# Mutating a minibinder against an Erysipelothrix Asp23/Gls24 protein

The target is an Asp23/Gls24 family envelope stress response protein from Erysipelothrix.

Target sequence: MSNEYVLIQNEKTGLGQIAISNNVINHIVQITVNENDAIFFEDGSGKKSLIVSNENGHVNVDLKVRVKYGKDVERVCRALQNDLQRNIELMVDFSNTSININVVGFKFN

Starting binder: SEKEIKRIVAKMSMKQLRKSLNRSLDFLQANPDDEEVKLIGKTVYLELVKRDPGFRKFKKIMALYGLIDVANQ

The predicted pose of the binder on its target:
């Protein structure tokens, strides 16, 4: 069979896609935050400060971050929320998400 | 074959391409050494980038799954 993507089409509907999308969503968030020059994961790597969860088809992304000292916290967090929503929609074609950013402190210098 | 995969991918819609890529990543999560699925995923990703350069932002994700080499391109 020359259509190798057919093997992948045997996946289960709905819920399996969301569970796997959580891993992809995790990577999207990590890259998006790492490219942001004003926001940093609380733990540096995002391993413990980023949680992706699913509740009845609604995906929650919970972040604990530090904001660069002197930045407008509301503005930079809103920009990050928009970037995350945009990147998730583009990559996984999924928009039923909530991005929760918890500012736990500031990064100086 | 790579040539046949490219021919099929060239005829797919953007929605089909995104679905195919996400399915490839799902499969590779459980089967990280499958070179055929890597080739399919790579071919789909490169077509997505060709049609919408905004997909370049996901290059690092593709590298995590072994679809592309991120060494200075």
């Amino acid at each position: 069979m020359s259509n190798e993507y057919v093997l992948i089409q045997n996946e289960k509907t709905g819920l399996g896609q969301i569970a796997i999308s959580n891993n992809v969503i995790n990577h999207i968030v990590q890259i998006t935050v790492n490219e942001n020059d004003a926001i940093f994961f609380e733990d540096g790597s995002g391993k413990k400060s980023l949680i992706v969860s699913n509740e009845n088809g609604h995906v929650n992304v919970d972040l604990k971050v530090r904001v660069k000292y002197g930045k407008d916290v509301e503005r930079v967090c809103r920009a990050l929320q928009n970037d995350l929503q945009r990147n998730i929609e583009l990559m996984v074609d999924f928009s039923n998400t909530s991005i929760n950013i918890n500012v736990v402190g500031f990064k100086f210098n | 074959s790579e040539k046949e995969i490219k021919r099929i991918v060239a005829k797919m819609s953007m929605k089909q391409l995104r679905k195919s890529l996400n399915r490839s990543l799902d499969f590779l999560q459980a089967n990280p050494d499958d070179e055929e699925v890597k080739l399919i995923g790579k071919t789909v990703y490169l077509e997505l980038v060709k049609r919408d350069p905004g997909f370049r932002k996901f290059k690092k994700i593709m590298a995590l799954y072994g679809l592309i080499d991120v060494a200075n391109q």

Every structure and every change in binding described here is a computer prediction, with nothing measured at the bench.

## Round 1: Phe58Gln

The starting binder is the first template, the best design so far. Its Phe58, in helix 4, rests against target residues Ile28, Asn87, Leu90 and Met91. With glutamine there, the design ranks lower, and the template stays.

The variant cannot be placed on the target with confidence. A polar amide is probably a poor substitute for a ring in this mostly hydrophobic patch.

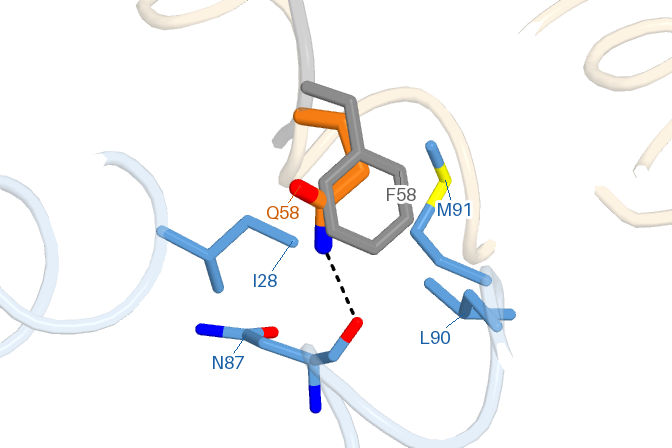
Phe58Gln, with the old side chain in gray, the new in orange, and target Ile28, Asn87, Leu90 and Met91 in blue. In every panel, a dashed line is a polar contact in that particular model; only those that persist from model to model count as bonds in the text.

## Round 2: Glu4Leu and Lys60Phe

Glu4 in helix 1 grazes target Ser2, while Lys60 in helix 4 lies against target Ile31. Making both hydrophobic ranks far lower, and neither mutation is kept.

No reliable bound arrangement emerges, so contacts cannot explain the drop or divide the blame.

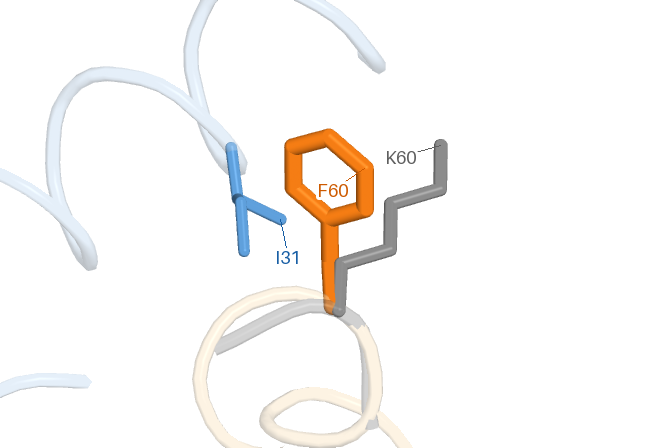
Lys60Phe beside target Ile31, with the variant overlaid on the template's pose.

## Round 3: Gly54Glu

Gly54, in helix 4, only just reaches target Leu90. The glutamate version ranks higher and becomes the template.

Glu54 forms a salt bridge with target Arg86 and leans on Leu90, while binder Asp26 gains a hydrogen bond to target Ser21. The likely benefit is a side chain that suits both neighbors, with a nonpolar stem and a negative tip. Glutamate also favors helices more than glycine does.

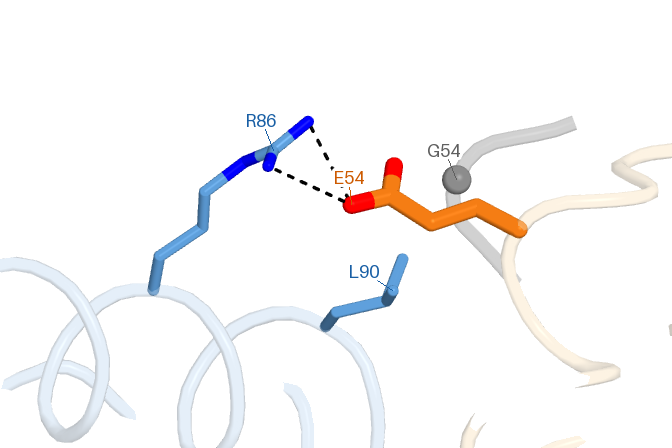
Gly54Glu with target Arg86 and Leu90.

## Round 4: Asn22Val

In helix 2, Asn22 hydrogen-bonds to the backbone of target Met91. Valine ranks higher and joins Glu54 in the template.

Val22 sits against target Val92, and the binder shifts. Its Ile40 meets target Val6, while its Phe27 leaves target Lys12 and Thr13 and its Asp34 loses a salt bridge to that lysine. A compact hydrophobic group may suit this spot better than an amide, though the wider rearrangement could also contribute.

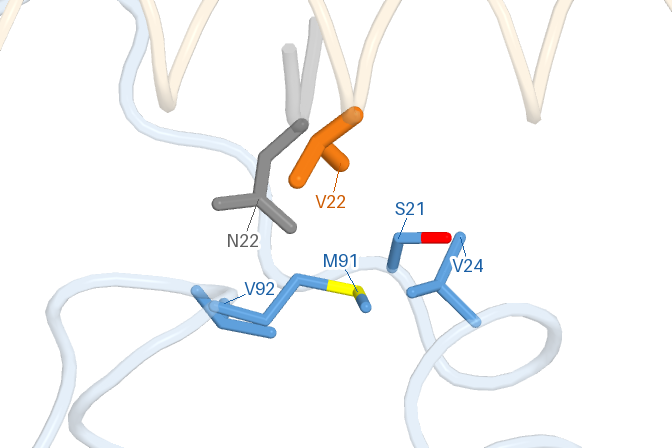
Asn22Val among target Ser21, Val24, Met91 and Val92.

## Round 5: Glu36Ser and Phe55Ile

Glu36 in helix 3 brushes the start of the target chain, and Phe55 in helix 4 touches target Leu90. The double mutant ranks lower and is set aside.

Ser36 has no stable partner, while Ile55 still reaches Leu90. Binder Met62 gains target Met91, but binder Ile40 and Lys57 lose their packing against target Val6 and Asn87. Either mutation could be responsible.

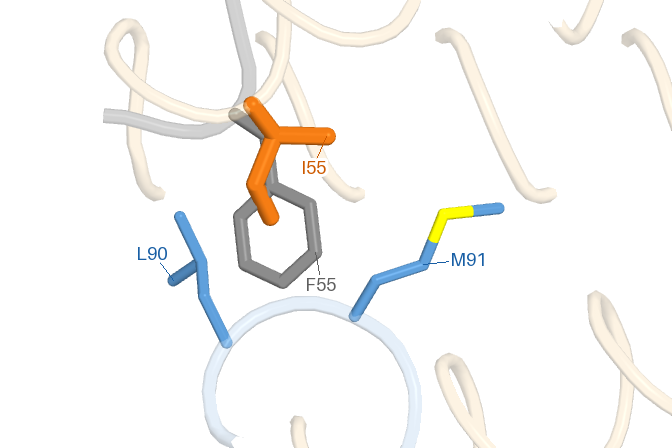
Phe55Ile next to target Leu90 and Met91.

## Round 6: Val9Asn

Val9, in helix 1, makes glancing contact with target Leu7. Asparagine ranks lower, so valine stays.

Asn9 hydrogen-bonds to target Tyr5, but the binder moves, gaining some packing elsewhere while its Ile40 comes off target Val6. The new bond may not repay that change, and asparagine is also a poor helix former.

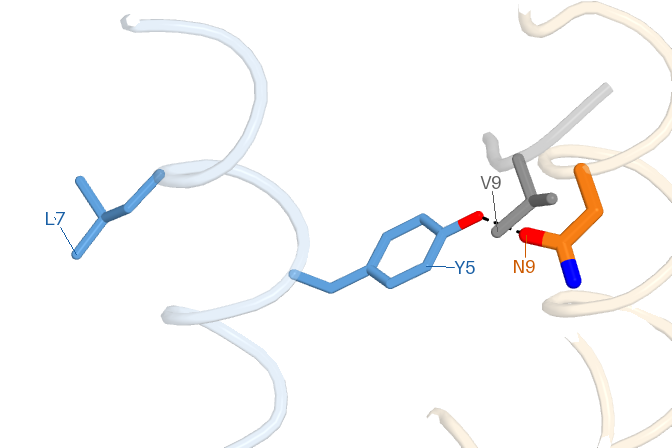
Val9Asn with target Tyr5 and Leu7.

## Round 7: Gln16Tyr and Lys60Arg

Gln16 in helix 2 lies along target Ile8 and Gln9, hydrogen-bonding to the latter's backbone. Lys60 rests on target Ile31. Together the mutations rank lower, leaving the template unchanged.

Tyr16 finds no lasting contact, Arg60 only skims Ile31, and binder Ile40 loses target Val6. Both replacements seem to fit less well, although their effects cannot be separated.

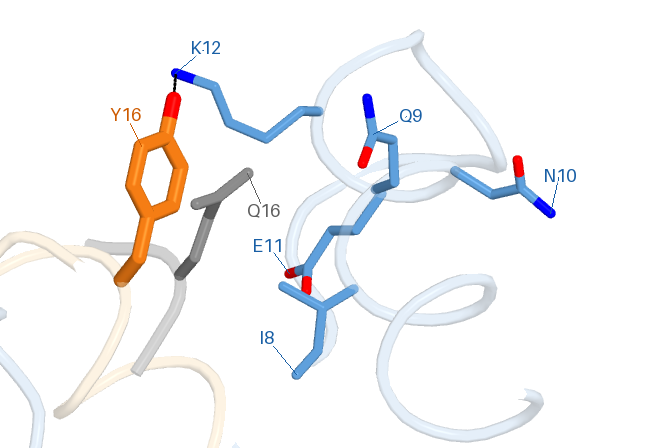
Gln16Tyr beside the target stretch from Ile8 to Lys12.

## Round 8: Ile61Met

Ile61, in helix 4, nestles against target His27, Ile28 and Ile31. Methionine ranks about level, and the template keeps isoleucine.

In a shifted pose, Met61 retains His27 and Ile28 and trades Ile31 for target Val24 and Met91. Binder Ile40 and Lys60 lose packing, so gains and losses plausibly cancel.

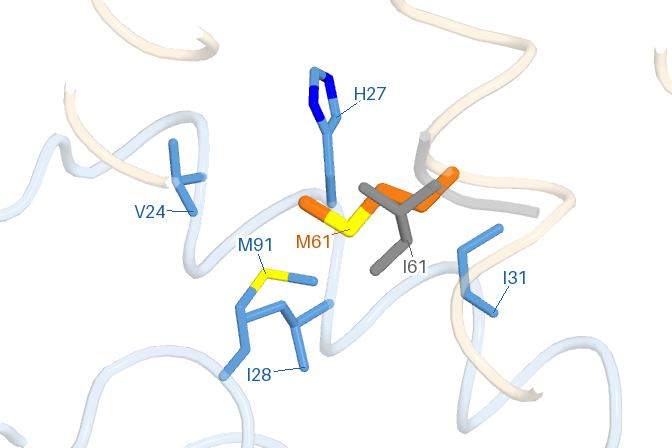
Ile61Met among target Val24, His27, Ile28, Ile31 and Met91.

## Round 9: Gln16Glu and Arg23Leu

Both positions are in helix 2. Gln16 holds target Ile8 and Gln9, while Arg23 lies across target Tyr5, Val6 and Ile8 and hydrogen-bonds to the Tyr5 backbone. This pair ranks lower and is dropped.

Glu16 has no consistent contact, and Leu23 keeps only Ile8. Binder Asp26 also swaps its bond to target Ser21 for packing against target Ile20. The lost hydrogen bonds are a likely cost.

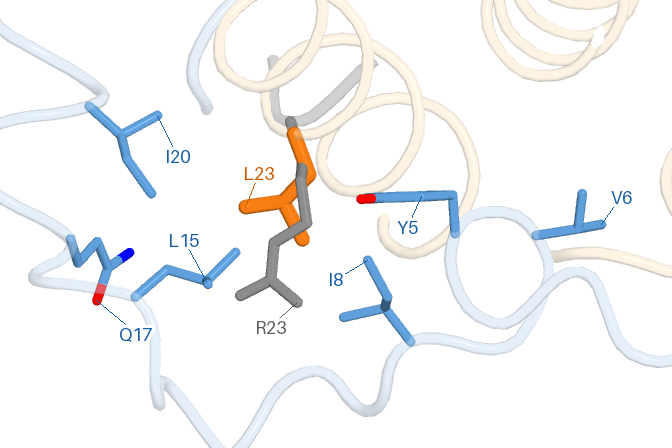
Arg23Leu with nearby target residues, including Tyr5, Val6 and Ile8.

## Round 10: Val22Tyr and Phe27His

In helix 2, Val22 touches target Val92 and Phe27 touches target Val6. The variant ranks far lower, so both residues stay.

Tyr22 hydrogen-bonds to the backbone of target Ala19 and Ser21 and packs broadly around them, whereas His27 has no dependable contact. Losing the phenylalanine's packing or accommodating the bulky tyrosine could be the problem. Extra contacts at one position do not guarantee a better design.

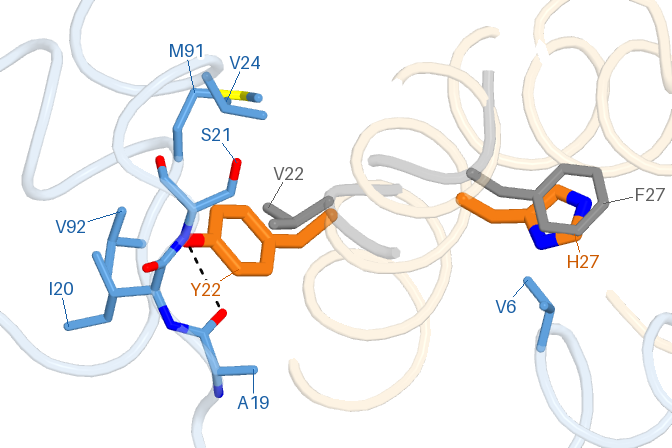
Val22Tyr and Phe27His with target residues including Val6, Ala19, Ser21 and Val92.

## Round 11: Arg23Ile and Asp26Ser

Arg23 bonds to the backbone of target Tyr5, and Asp26, a turn along helix 2, bonds to target Ser21. With both replaced, the design ranks far lower and is discarded.

The binder repositions, leaving Ile23 without a regular partner and Ser26 against target Ile20. Losing both polar anchors probably matters.

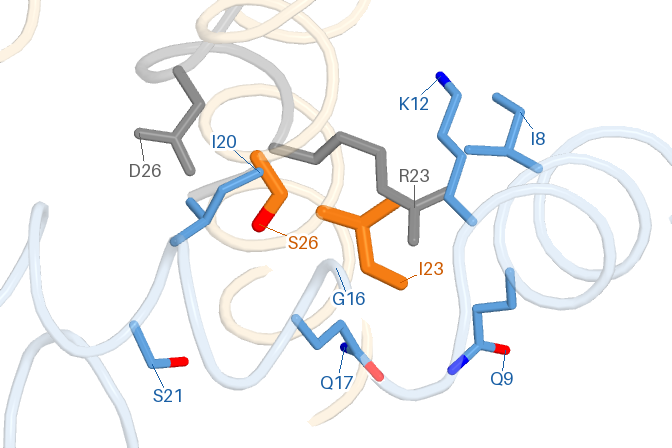
Arg23Ile and Asp26Ser with target residues including Ile8, Ile20 and Ser21.

## Round 12: Arg23Lys

Here Arg23, which spans target Tyr5, Val6 and Ile8, changes alone. The ranking hardly moves, and arginine remains in the template.

Lys23 settles against target Asn10, Leu15 and Ile18 instead. The Tyr5 hydrogen bond therefore seems dispensable when another long, positive side chain finds alternative contacts.

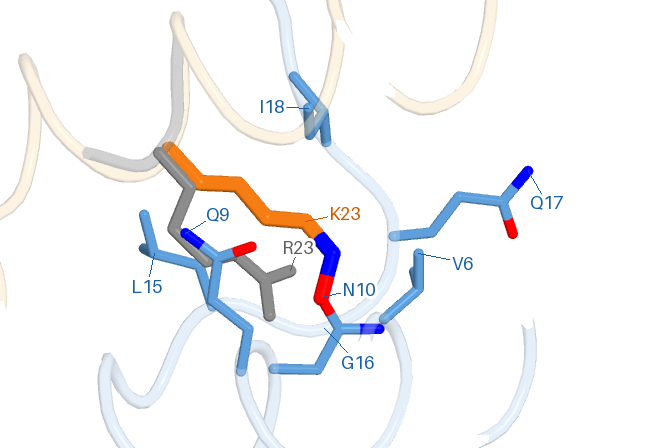
Arg23Lys with target residues including Asn10, Leu15 and Ile18.

## Round 13: Arg23Leu

The same arginine, with its bond to target Tyr5, now becomes leucine. This ranks far lower and is not kept.

Leu23 touches only target Asn10, and binder Glu4 and Lys57 end up near like charges, target Glu4 and Arg86. Given the lysine result, length or positive charge probably matters here. The contacts do not clearly explain why the drop is smaller alongside Gln16Glu in round 9.

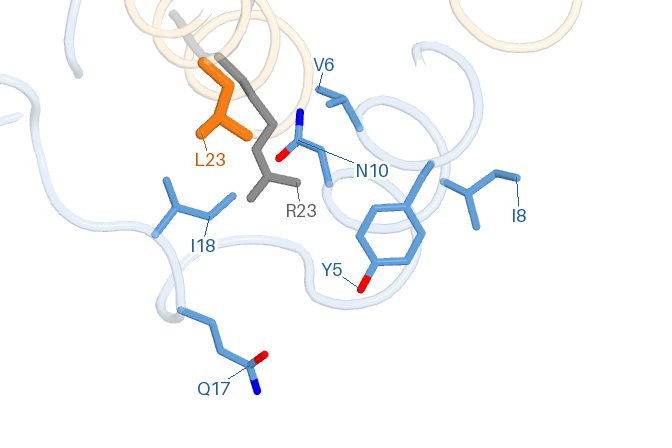
Arg23Leu with target residues including Tyr5, Val6, Ile8 and Asn10.

## Round 14: Asp26Glu and Phe58Leu

Asp26 hydrogen-bonds to target Ser21, and Phe58 covers target Asn87, Leu90 and Met91. The combination ranks far lower than the template, which stands.

Glu26 bonds to the Ser21 backbone and Leu58 keeps the ring's partners, but the pose changes. Binder Lys57 leaves Asn87 for a salt bridge with target Asp83, and binder Lys60 loses target Ile31. Exact size and shape may matter at one or both sites.

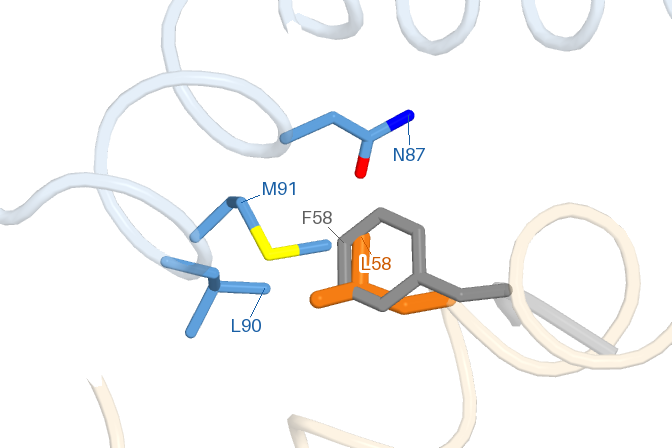
Phe58Leu against target Asn87, Leu90 and Met91.

## Round 15: Arg18His and Gln29Leu

In helix 2, Arg18 forms a salt bridge with target Asp93, and Gln29 lightly touches target Asn23 and His27. The mutant ranks far lower and goes no further.

Leu29 meets Asn23, but His18 merely grazes target Leu90 as the binder shifts. The lost salt bridge is the likeliest cause, since histidine is shorter and mostly neutral, but it is not tested alone.

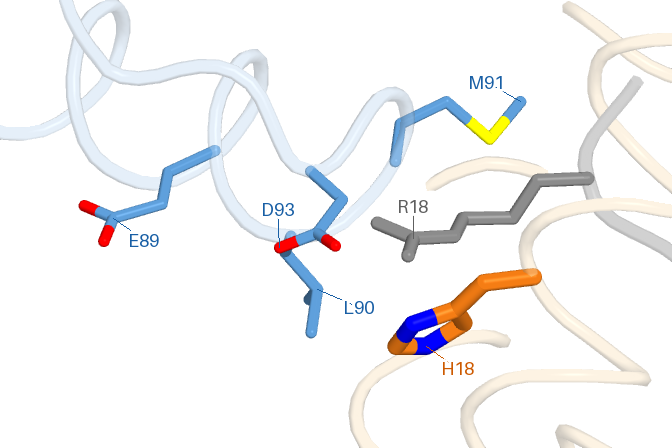
Arg18His near target Glu89, Leu90, Met91 and Asp93.

## Round 16: Gln16His

Gln16, which contacts target Ile8 and bonds to the backbone of target Gln9, changes on its own. Histidine ranks lower, so glutamine stays.

Like tyrosine and glutamate before it, His16 fails to hold the target steadily, and binder Ile40 slips off target Val6. Glutamine's flexible, neutral amide appears well matched to this loop.

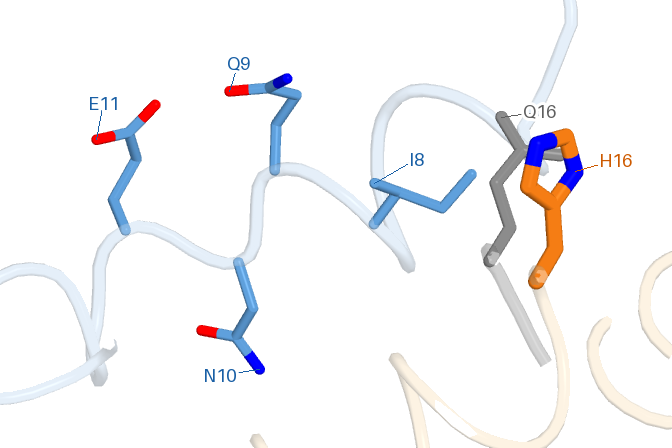
Gln16His beside target Ile8, Gln9, Asn10 and Glu11.

## Round 17: Leu25Phe

Leu25, in helix 2, presses on target Val24. With phenylalanine the design ranks far lower, and leucine is retained.

Phe25 reaches target Met91 as well as Val24, while binder Lys57 comes close to the positive target Arg86. The ring may be too bulky for this space, though the contacts alone do not establish that.

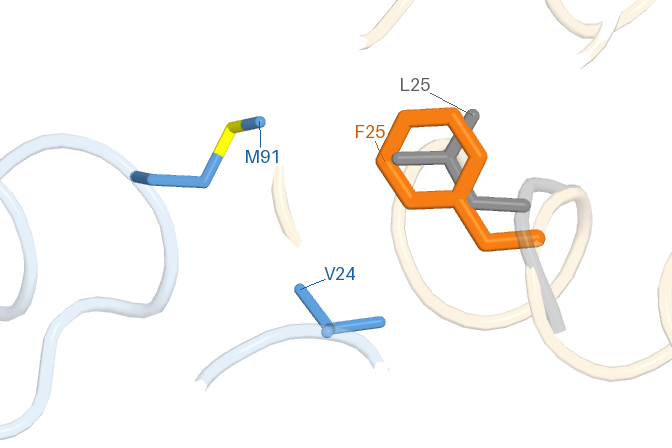
Leu25Phe with target Val24 and Met91.

## Round 18: Ile8Lys and Val44Leu

Binder Ile8 in helix 1 lies against target Gln9, and Val44 in helix 3 scarcely reaches target Leu7. The pair ranks higher and becomes the template.

Lys8 and Leu44 both pack against Leu7, as does binder Ser20, and binder Met62 gains target Met91. Leucine's extra reach and lysine's nonpolar stem plausibly help enclose Leu7, but neither mutation can take sole credit.

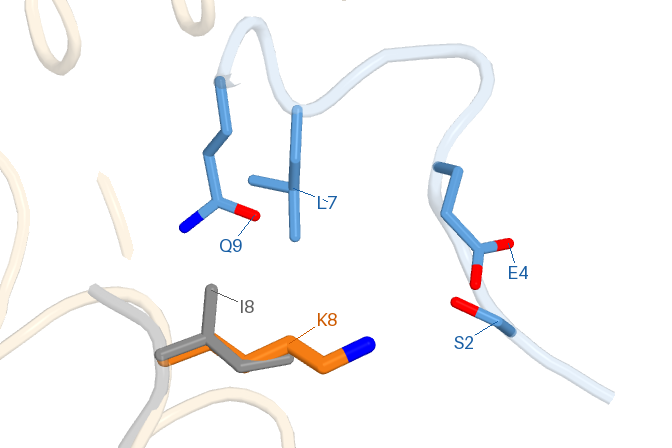
Ile8Lys with target Ser2, Glu4, Leu7 and Gln9.

## Ile8Lys, Asn22Val, Val44Leu and Gly54Glu together

The best design carries these four mutations. It ranks far higher than the start, and its interface is predicted with confidence.

Final binder: SEKEIKRKVAKMSMKQLRKSLVRSLDFLQANPDDEEVKLIGKTLYLELVKRDPEFRKFKKIMALYGLIDVANQ

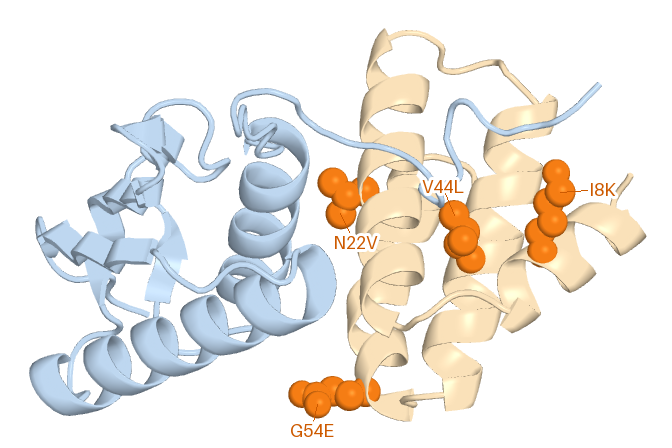
The whole final complex, with the target pale blue, the binder pale orange and side chains that differ from the start as orange spheres.

## What this target wants

Against the target's helices, the predictions favor well-fitted hydrophobic side chains. Binder Phe55, Phe58 and Met62 cover the patch at target Leu90 and Met91, and isoleucine or methionine at binder position 61 meets target His27 and Ile28. Modest sizes, valine and leucine, suit binder positions 22 and 25. Complementary charges line the edges, where binder Arg18, Glu54 and Lys60 pair with target Asp93, Arg86 and Glu35, respectively.

Along the target's loops, they favor surrounding Leu7 with nonpolar atoms, from binder Lys8, Met12, Ile40 and Leu44. They also favor keeping the binder's Gln16, its Asp26 facing target Ser21, and a long positive residue at position 23.

The predictions argue against a polar residue at binder position 58, asparagine at 9, an aromatic ring at 25 and a shorter hydrophobic residue at 23. Paired mutations also suggest caution with bulky rings at 22 and 60, and with giving up Arg18's salt bridge.